# Reading an antibody interface with a KTSC domain

The starting design was an antibody Fv set against a helix and nearby loop and strand residues of a KTSC domain-containing protein from a Flavobacteriia bacterium.

Target: MRLLLEIPHSKYKIQWFHYNNKYILKIELGTFEQIFKIDETEITQIDELSSMVNGLFLDHCLNRFIQMRTDWNNIIQNK

Starting design: VH: EVQLVQSGAEVKKPGSSVKVSCKASGYTFTDHEMHWVRQAPGQGLEWIGYIDPKDGETKYAQKFQGRVTLTSDKSTSTAYMELSSLRSEDTAVYYCARREDVMTGLDVWGQGTTVTVSS VL: DIQMTQSPSSLSASVGDRVTITCRASEHIGQLLSWYQQKPGKVPKLLIYNADYLEEGVPSRFSGSGSGTDFTLTISSLQPEDVATYYCQHRSLSSYTFGQGTRLEIK

The predicted pose of the binder on its target:
Amino acid sequence: MRLLLEIPHSKYKIQWFHYNNKYILKIELGTFEQIFKIDETEITQIDELSSMVNGLFLDHCLNRFIQMRTDWNNIIQNK
Amino acid sequence: EVQLVQSGAEVKKPGSSVKVSCKASGYTFTDHEMHWVRQAPGQGLEWIGYIDPKDGETKYAQKFQGRVTLTSDKSTSTAYMELSSLRSEDTAVYYCARREDVMTGLDVWGQGTTVTVSS
Amino acid sequence: DIQMTQSPSSLSASVGDRVTITCRASEHIGQLLSWYQQKPGKVPKLLIYNADYLEEGVPSRFSGSGSGTDFTLTISSLQPEDVATYYCQHRSLSSYTFGQGTRLEIK
């Protein structure tokens, strides 16, 4: 897995990787990650990778991270 | 005990500036954003902005852009809000509030600082 | 900036009543909405985050619902200590907006 670029963000760690003919977006917050994969044939210009990651998408990621932490904390508390 | 203790009441003239302090204790100051919220007499809550003490990043509500400056001092665990070009409508109680983390809300609030702008 | 509009501006209800307060966002915000309670003379207190997740220590009679633009705070059986002004708040990664508030009183 090869790191292609990192998108600066004040709250998230955002990285694009290249692996096995796919581009892989990893968005990390605390102990949680969201992973998105796209076949390299879907991308014609490498700079599309940066522009695809917009503010609305990242706000939706926040909503998902909150749900992930709540569910995970329930599992931990009920063990 | 997590606490936020704010500076005392201020009486200011129109056109001047005010600087309110917020001293944090009982937690790692640089791990949490510090937000500022005001409440005019008989009115609702109004978000002003935040500072992240770790790196000094700030965000401001559009209404306050250009008039507010948020700063912090890591060595004293103190956040500051400076509001310039004061008007009578800036008369309010000003709160500092800590965000627990990016996934939750403002969990600890200072006692408030009354700023009165006499016109 | 996103606008948050609460309804009603104030209401009066009896102990034991089911109380409903609404909040409308000017554009789609998913579930990125919190509810705060401010009792007279006190600082605000977080009740609910992400539209429907109850903050620790908040009584189970409080609940939230909604997604997109329309959100509701419900108190299933009003208690005397619930006299307060209630605020919804939109949050994004970098921006926060409060609604104008709903003042709740006991008849």

Numbering is sequential along each chain. HC and LC mark the antibody's heavy and light chains; unmarked residues are the target's.

HC Glu33 and HC Glu57 formed salt bridges with Lys11 in the target's loop, and HC Asp101 paired with Arg69 on the helix. HC Met103 lay against Leu29, Phe65, Ile66 and Arg69, while the light chain lined the helix from Leu58 to Thr70.

All structures and outcomes here were computed from models of the interface, not measured. Each mutant was compared with the reference, the best design up to that point.

## 1. HC Tyr50Gly and LC Ser92Asp

HC Tyr50 had grazed Lys11, and LC Ser92 had grazed Asp59. Replacing both was predicted to destabilize the complex.

The glycine made no steady contact, and the aspartate put negative charge beside Asp59, probably repelling it. HC Glu57 also lost its bonds to Ser10 and Lys11, and LC Leu93 its backbone hydrogen bond to Asp59.

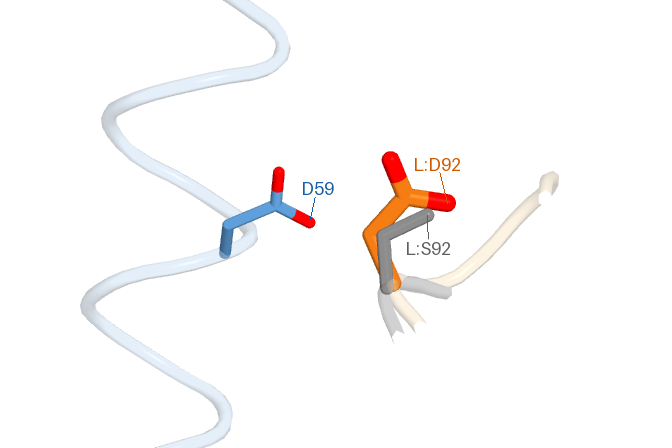
LC Ser92Asp beside Asp59, with the old side chain gray, the new one orange and target residues blue. The close-ups each come from a single predicted structure, whose polar contacts are dashed; the description keeps to bonds found in a majority of the models.

## 2. HC Arg99Glu, LC Ser92Lys and LC Leu93Arg

HC Arg99 had sat near the like-charged Lys11, LC Ser92 by Asp59, and LC Leu93 against Lys11, Tyr12, Leu58 and Leu62. The calculation strongly disfavored this mutant.

No reliable pose emerged. Although two changes offered complementary charges, LC Arg93 may have suited its largely nonpolar surroundings poorly.

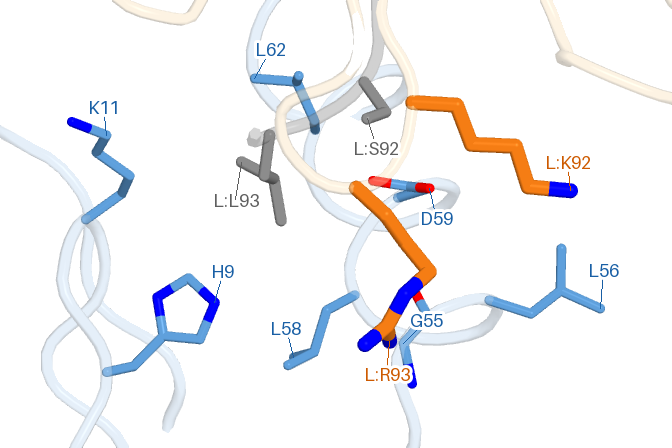
LC Leu93Arg and LC Ser92Lys, overlaid on the reference pose, near Lys11, Leu58, Asp59 and Leu62.

## 3. HC Glu33Leu, LC Leu32Met and LC Leu93Ile

HC Glu33 had paired with Lys11, LC Leu32 had rested on Asp59, Leu62 and Asn63, and LC Leu93 had bridged loop and helix. A much weaker binder was expected.

Its placement was uncertain. Leucine cannot form a salt bridge, a plausible cost, though either light-chain change could also have spoiled the fit.

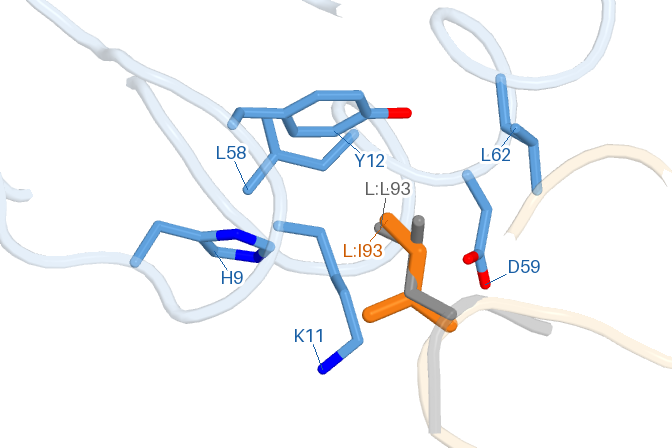
LC Leu93Ile among His9, Lys11, Tyr12, Leu58 and Leu62.

## 4. LC Tyr49His and LC Tyr53Leu

Both tyrosines had touched Ile66, with LC Tyr53 also covering Gln67 and Thr70. Predicted stability was essentially unchanged, and the reference stayed.

The histidine made no lasting contact, and the leucine only brushed Ile66 and Thr70. Meanwhile LC Gln31 gained a hydrogen bond to Gln67 and LC Leu93 reached His9, perhaps compensating.

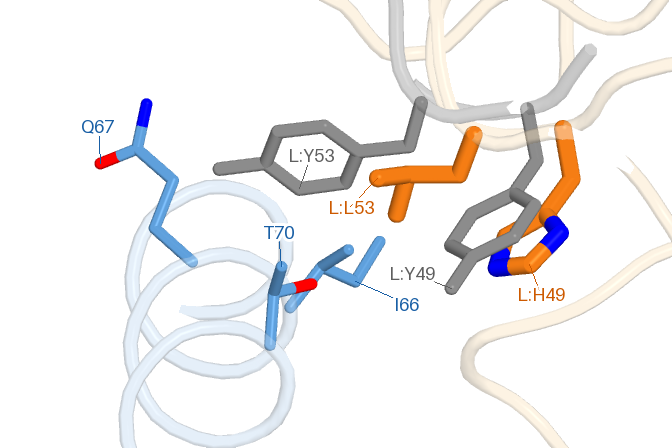
LC Tyr53Leu and LC Tyr49His beside Ile66, Gln67 and Thr70.

## 5. HC Asp101Glu, LC Leu32Phe and LC Arg91Leu

HC Asp101 had paired with Arg69, LC Leu32 had lain on the helix, and LC Arg91 had skimmed Leu62 and Ile66. The changes were predicted to destabilize the complex greatly.

The model found no dependable arrangement. The longer acid or the bulkier ring might have strained a close fit.

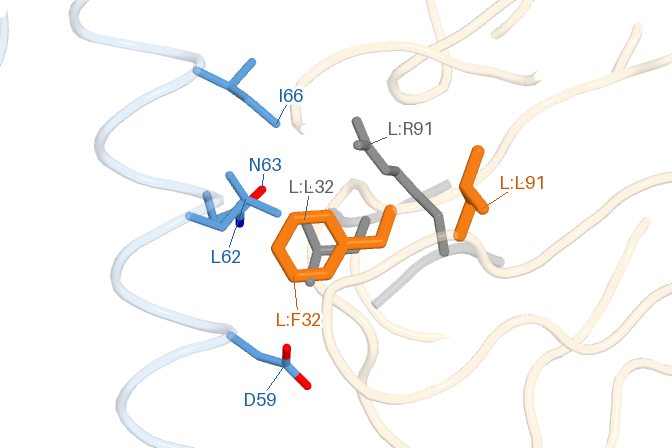
LC Leu32Phe and LC Arg91Leu near Asp59, Leu62, Asn63 and Ile66.

## 6. HC Tyr50Trp, HC Met103Val and LC Leu93Gln

HC Tyr50 had only edged Lys11, whereas HC Met103 and LC Leu93 had each covered a largely nonpolar patch. This combination was heavily disfavored by the calculation.

Its pose remained unresolved. Valine is shorter than methionine and glutamine more polar than leucine, so both patches may have lost hydrophobic cover.

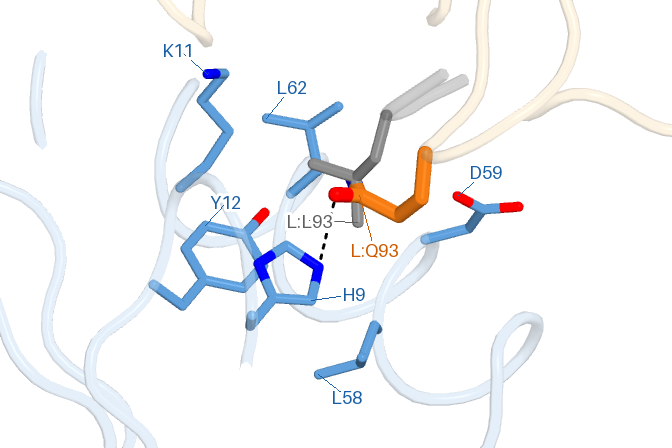
LC Leu93Gln among Lys11, Tyr12, Leu58 and Leu62.

## 7. LC Leu32Phe and LC Arg91Lys

LC Leu32 had contacted Asp59, Leu62 and Asn63, while LC Arg91 had lightly met Leu62 and Ile66. The mutant was expected to be a weaker binder.

No trustworthy pose was obtained. Lysine preserved the charge, so suspicion fell on the phenylalanine shared with mutant 5, though it was not tested alone.

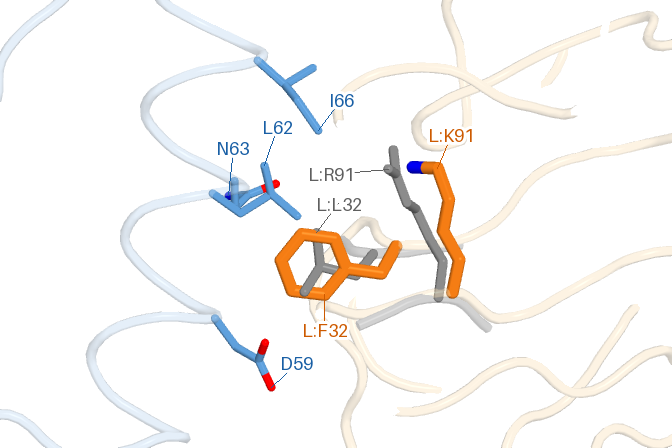
LC Leu32Phe and LC Arg91Lys facing Asp59, Leu62, Asn63 and Ile66.

## 8. LC Tyr53Leu and LC Arg91Phe

LC Tyr53 had covered Ile66, Gln67 and Thr70, and LC Arg91 had lain at the fringe of Leu62 and Ile66. The calculation favored the pair, which became the reference.

The leucine just reached Ile66 and Thr70, and the phenylalanine had no steady target contact, so contacts did not explain the gain. Removing a charge near nonpolar surface may have helped.

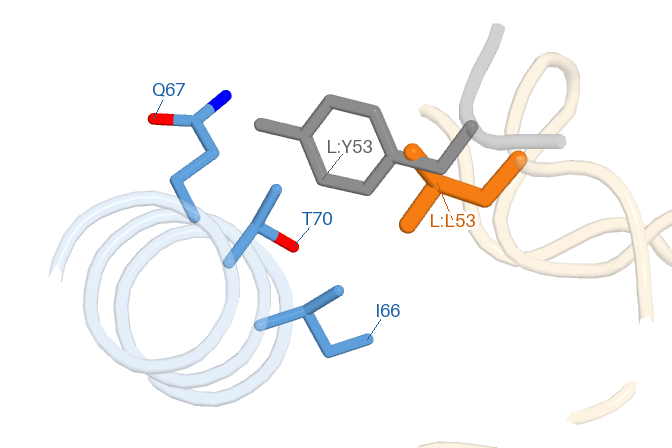
LC Tyr53Leu next to Ile66, Gln67 and Thr70.

## 9. HC Met103Tyr, LC Gln31Leu and LC Leu32His

HC Met103 had nestled against Leu29, Phe65, Ile66 and Arg69. LC Gln31 had brushed Asn63 and Gln67, next to LC Leu32 on the helix. Substantial destabilization was predicted.

The antibody could not be placed confidently. A tyrosine hydroxyl and a histidine ring may have brought polar atoms onto surfaces lacking partners for them.

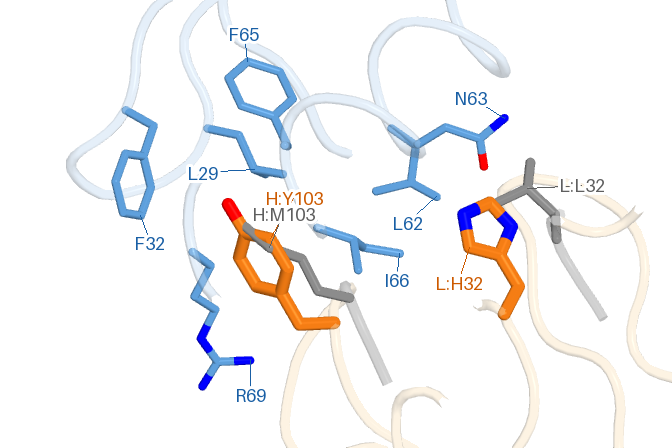
HC Met103Tyr and LC Leu32His near Leu29, Leu62, Phe65 and Ile66.

## 10. HC Asp101Lys, HC Thr104Leu and LC Leu53Gly

HC Asp101 had formed a salt bridge with Arg69, which HC Thr104 grazed; LC Leu53 had skimmed Ile66 and Thr70. The result was expected to bind far more weakly.

No convincing pose appeared. Charge reversal beside Arg69 was the likeliest cause, since it would turn attraction into repulsion.

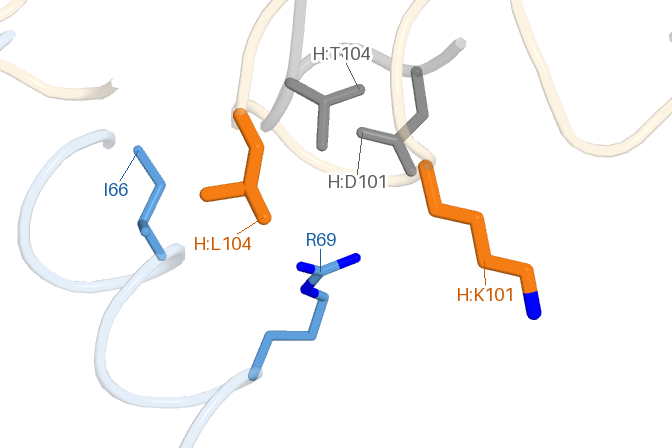
HC Asp101Lys and HC Thr104Leu by Ile66 and Arg69.

## 11. LC Gly30Ile, LC Asn50Lys and LC Leu93Phe

LC Gly30 had scarcely met Asn63, LC Asn50 had touched Ile66, and LC Leu93 had rested on Lys11, Tyr12, Leu58 and Leu62. Together the changes were predicted to stabilize the complex, and all were carried forward.

The isoleucine covered Asp59, His60 and Asn63. The lysine lay along Asn63, Ile66 and Gln67, hydrogen bonding to the last. The phenylalanine exchanged Leu58 for His9, and LC Tyr49 regained contact with Ile66. Broader coverage probably helped, though no change could be credited alone.

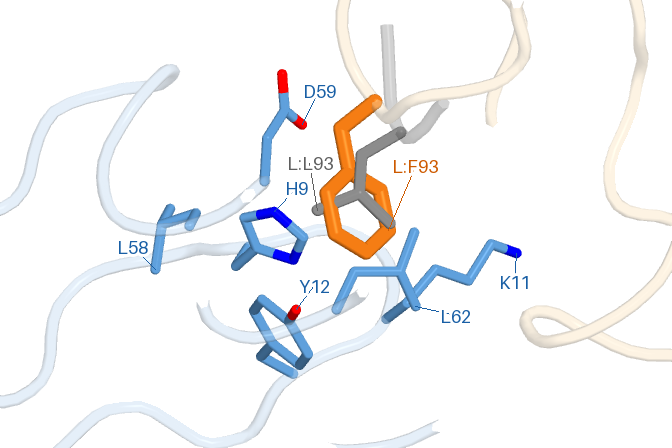
LC Leu93Phe among His9, Lys11, Tyr12 and Leu62.

## 12. HC Glu33Asn and LC Tyr49Ser

HC Glu33 had leaned on Lys11 and paired with its charge, while LC Tyr49 had touched Ile66. The calculation disfavored this mutant.

Asparagine offered Lys11 only a neutral hydrogen bond, serine lost Ile66, and HC Glu57 lost its hydrogen bond to Ser10. These losses apparently outweighed a new contact between HC Val102 and Leu62.

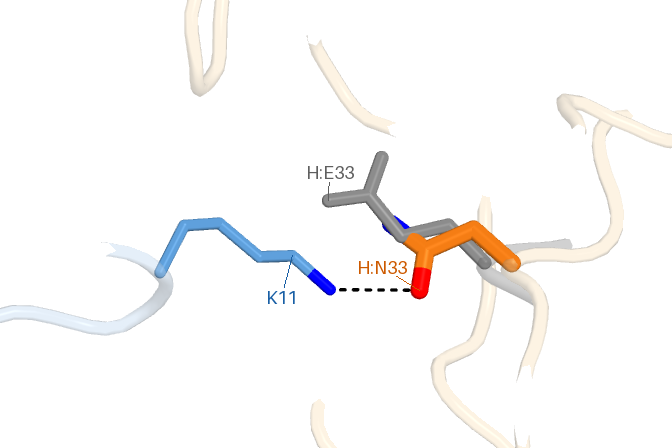
HC Glu33Asn beside Lys11.

## 13. HC Tyr50Arg, HC Asp52Asn and LC Phe93Tyr

In the reference, HC Tyr50 had brushed Ser10, HC Asp52 had formed a salt bridge with Lys11, and LC Phe93 had spanned loop and helix. A far less stable complex was predicted.

LC Tyr93 kept the same neighbors, and the arginine still brushed Ser10. However, the asparagine hardly reached Lys11, and HC Glu57 lost its Ser10 hydrogen bond. Removing an acid while adding a base probably made this region less hospitable to Lys11.

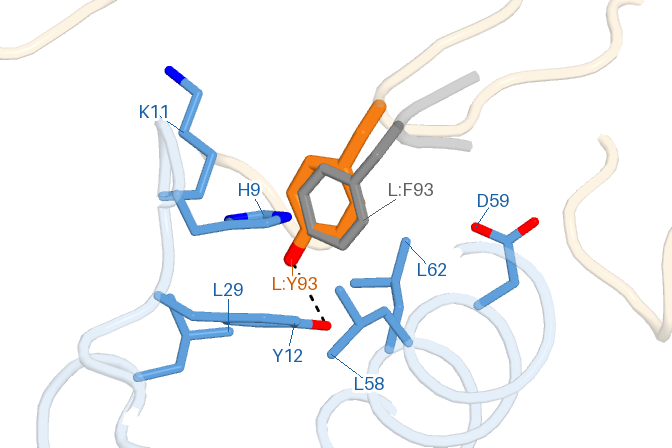
LC Phe93Tyr among His9, Lys11, Tyr12 and Leu62.

## 14. HC Arg99Leu, HC Met103Phe and LC Ser94Arg

HC Arg99 had no steady contact by now, HC Met103 still met Leu29, Phe65, Ile66 and Arg69, and LC Ser94 grazed Asp59. The mutant was expected to be a stronger binder and became the reference.

The leucine stayed clear of the target. The phenylalanine kept methionine's contacts and added Phe32, while the arginine lay on Gly55 and paired with Asp59. HC Tyr50 gained a hydrogen bond to Lys11, LC Phe93 reached Leu29, and LC Leu53 settled on Thr70.

Lys11 lost its salt bridge with HC Asp52 and its packing with HC Glu33 and HC Val102. Fuller nonpolar contact and the new charge pair plausibly outweighed this.

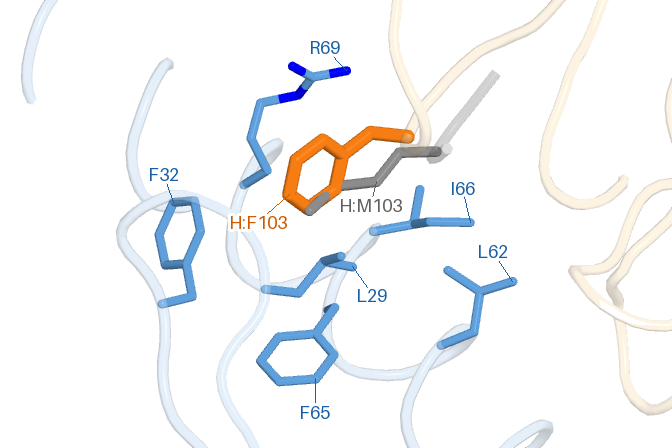
HC Met103Phe against Leu29, Phe32, Phe65, Ile66 and Arg69.

## 15. HC Glu33Gln, LC Tyr49Phe and LC Ser92Asp

HC Glu33 had paired with Lys11, LC Tyr49 had touched Ile66, and LC Ser92 had skimmed Asp59 and Leu62. The calculation went strongly against this mutant.

Its pose was unreliable. Neutralizing a partner of Lys11 and placing an acid near Asp59 echoed mutants 12 and 1, and either could have contributed.

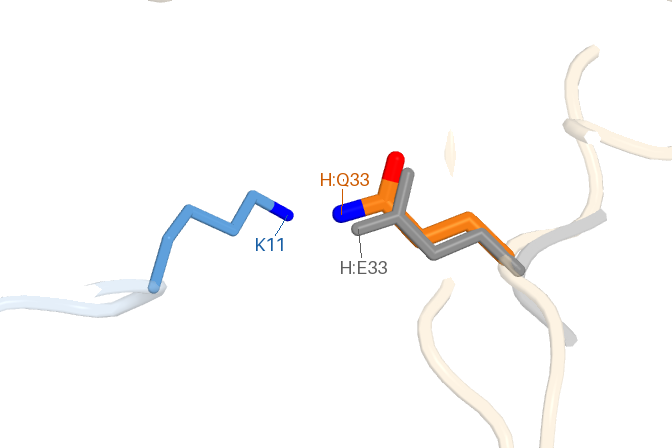
HC Glu33Gln, overlaid on the reference pose, beside Lys11.

## 16. HC Phe103Leu, LC Ile30Leu and LC Leu32Phe

HC Phe103 had covered the patch around Phe32 and Phe65, while LC Ile30 and LC Leu32 had lined the helix near Asp59 and Asn63. These changes were predicted to destabilize the complex markedly.

No pose could be assigned with confidence. All three remained hydrophobic, suggesting that size and shape mattered too.

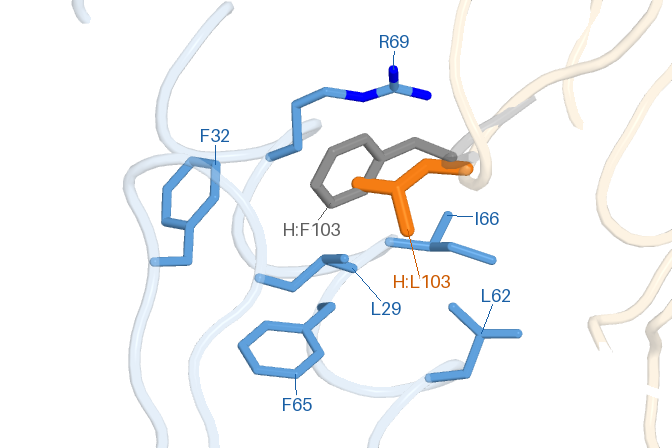
HC Phe103Leu near Leu29, Phe32, Phe65 and Ile66.

## What the target asked of a binder

Mutant 14 was the best overall, with a confidently modelled interface and far stronger predicted binding than the start. It carried HC Arg99Leu and HC Met103Phe, plus LC Gly30Ile, LC Asn50Lys, LC Tyr53Leu, LC Arg91Phe, LC Leu93Phe and LC Ser94Arg.

Final design: VH: EVQLVQSGAEVKKPGSSVKVSCKASGYTFTDHEMHWVRQAPGQGLEWIGYIDPKDGETKYAQKFQGRVTLTSDKSTSTAYMELSSLRSEDTAVYYCARLEDVFTGLDVWGQGTTVTVSS VL: DIQMTQSPSSLSASVGDRVTITCRASEHIIQLLSWYQQKPGKVPKLLIYKADLLEEGVPSRFSGSGSGTDFTLTISSLQPEDVATYYCQHFSFRSYTFGQGTRLEIK

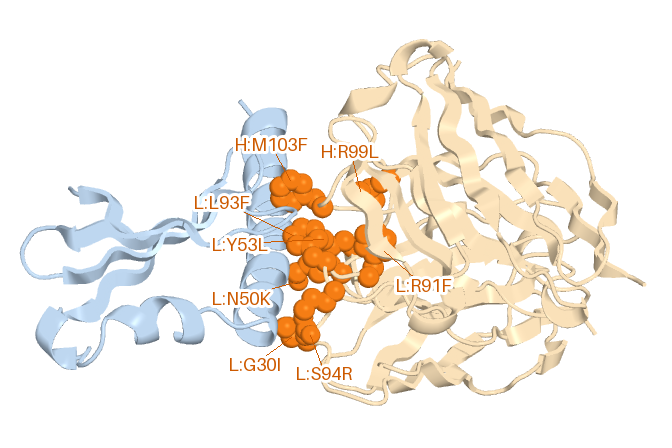
The whole final complex, with the target pale blue, the binder pale orange and side chains that differ from the start as orange spheres.

The predictions favored complementary charges: HC Glu33 and HC Glu57 at Lys11, HC Asp101 at Arg69, and LC Arg94 at Asp59. They also favored phenylalanine at HC 103, on the patch around Phe32 and Phe65, and at LC 93, between loop and helix. Along the helix, they favored aliphatic LC Ile30 and LC Leu32, with LC Lys50 hydrogen bonding to Gln67.

Disfavored mutants neutralized HC Glu33, altered HC Asp101, replaced LC Leu32, put an acid at LC 92, or placed smaller or more polar side chains at HC 103 or polar ones at LC 93. Because changes always came in groups, these preferences remained inferences from combinations.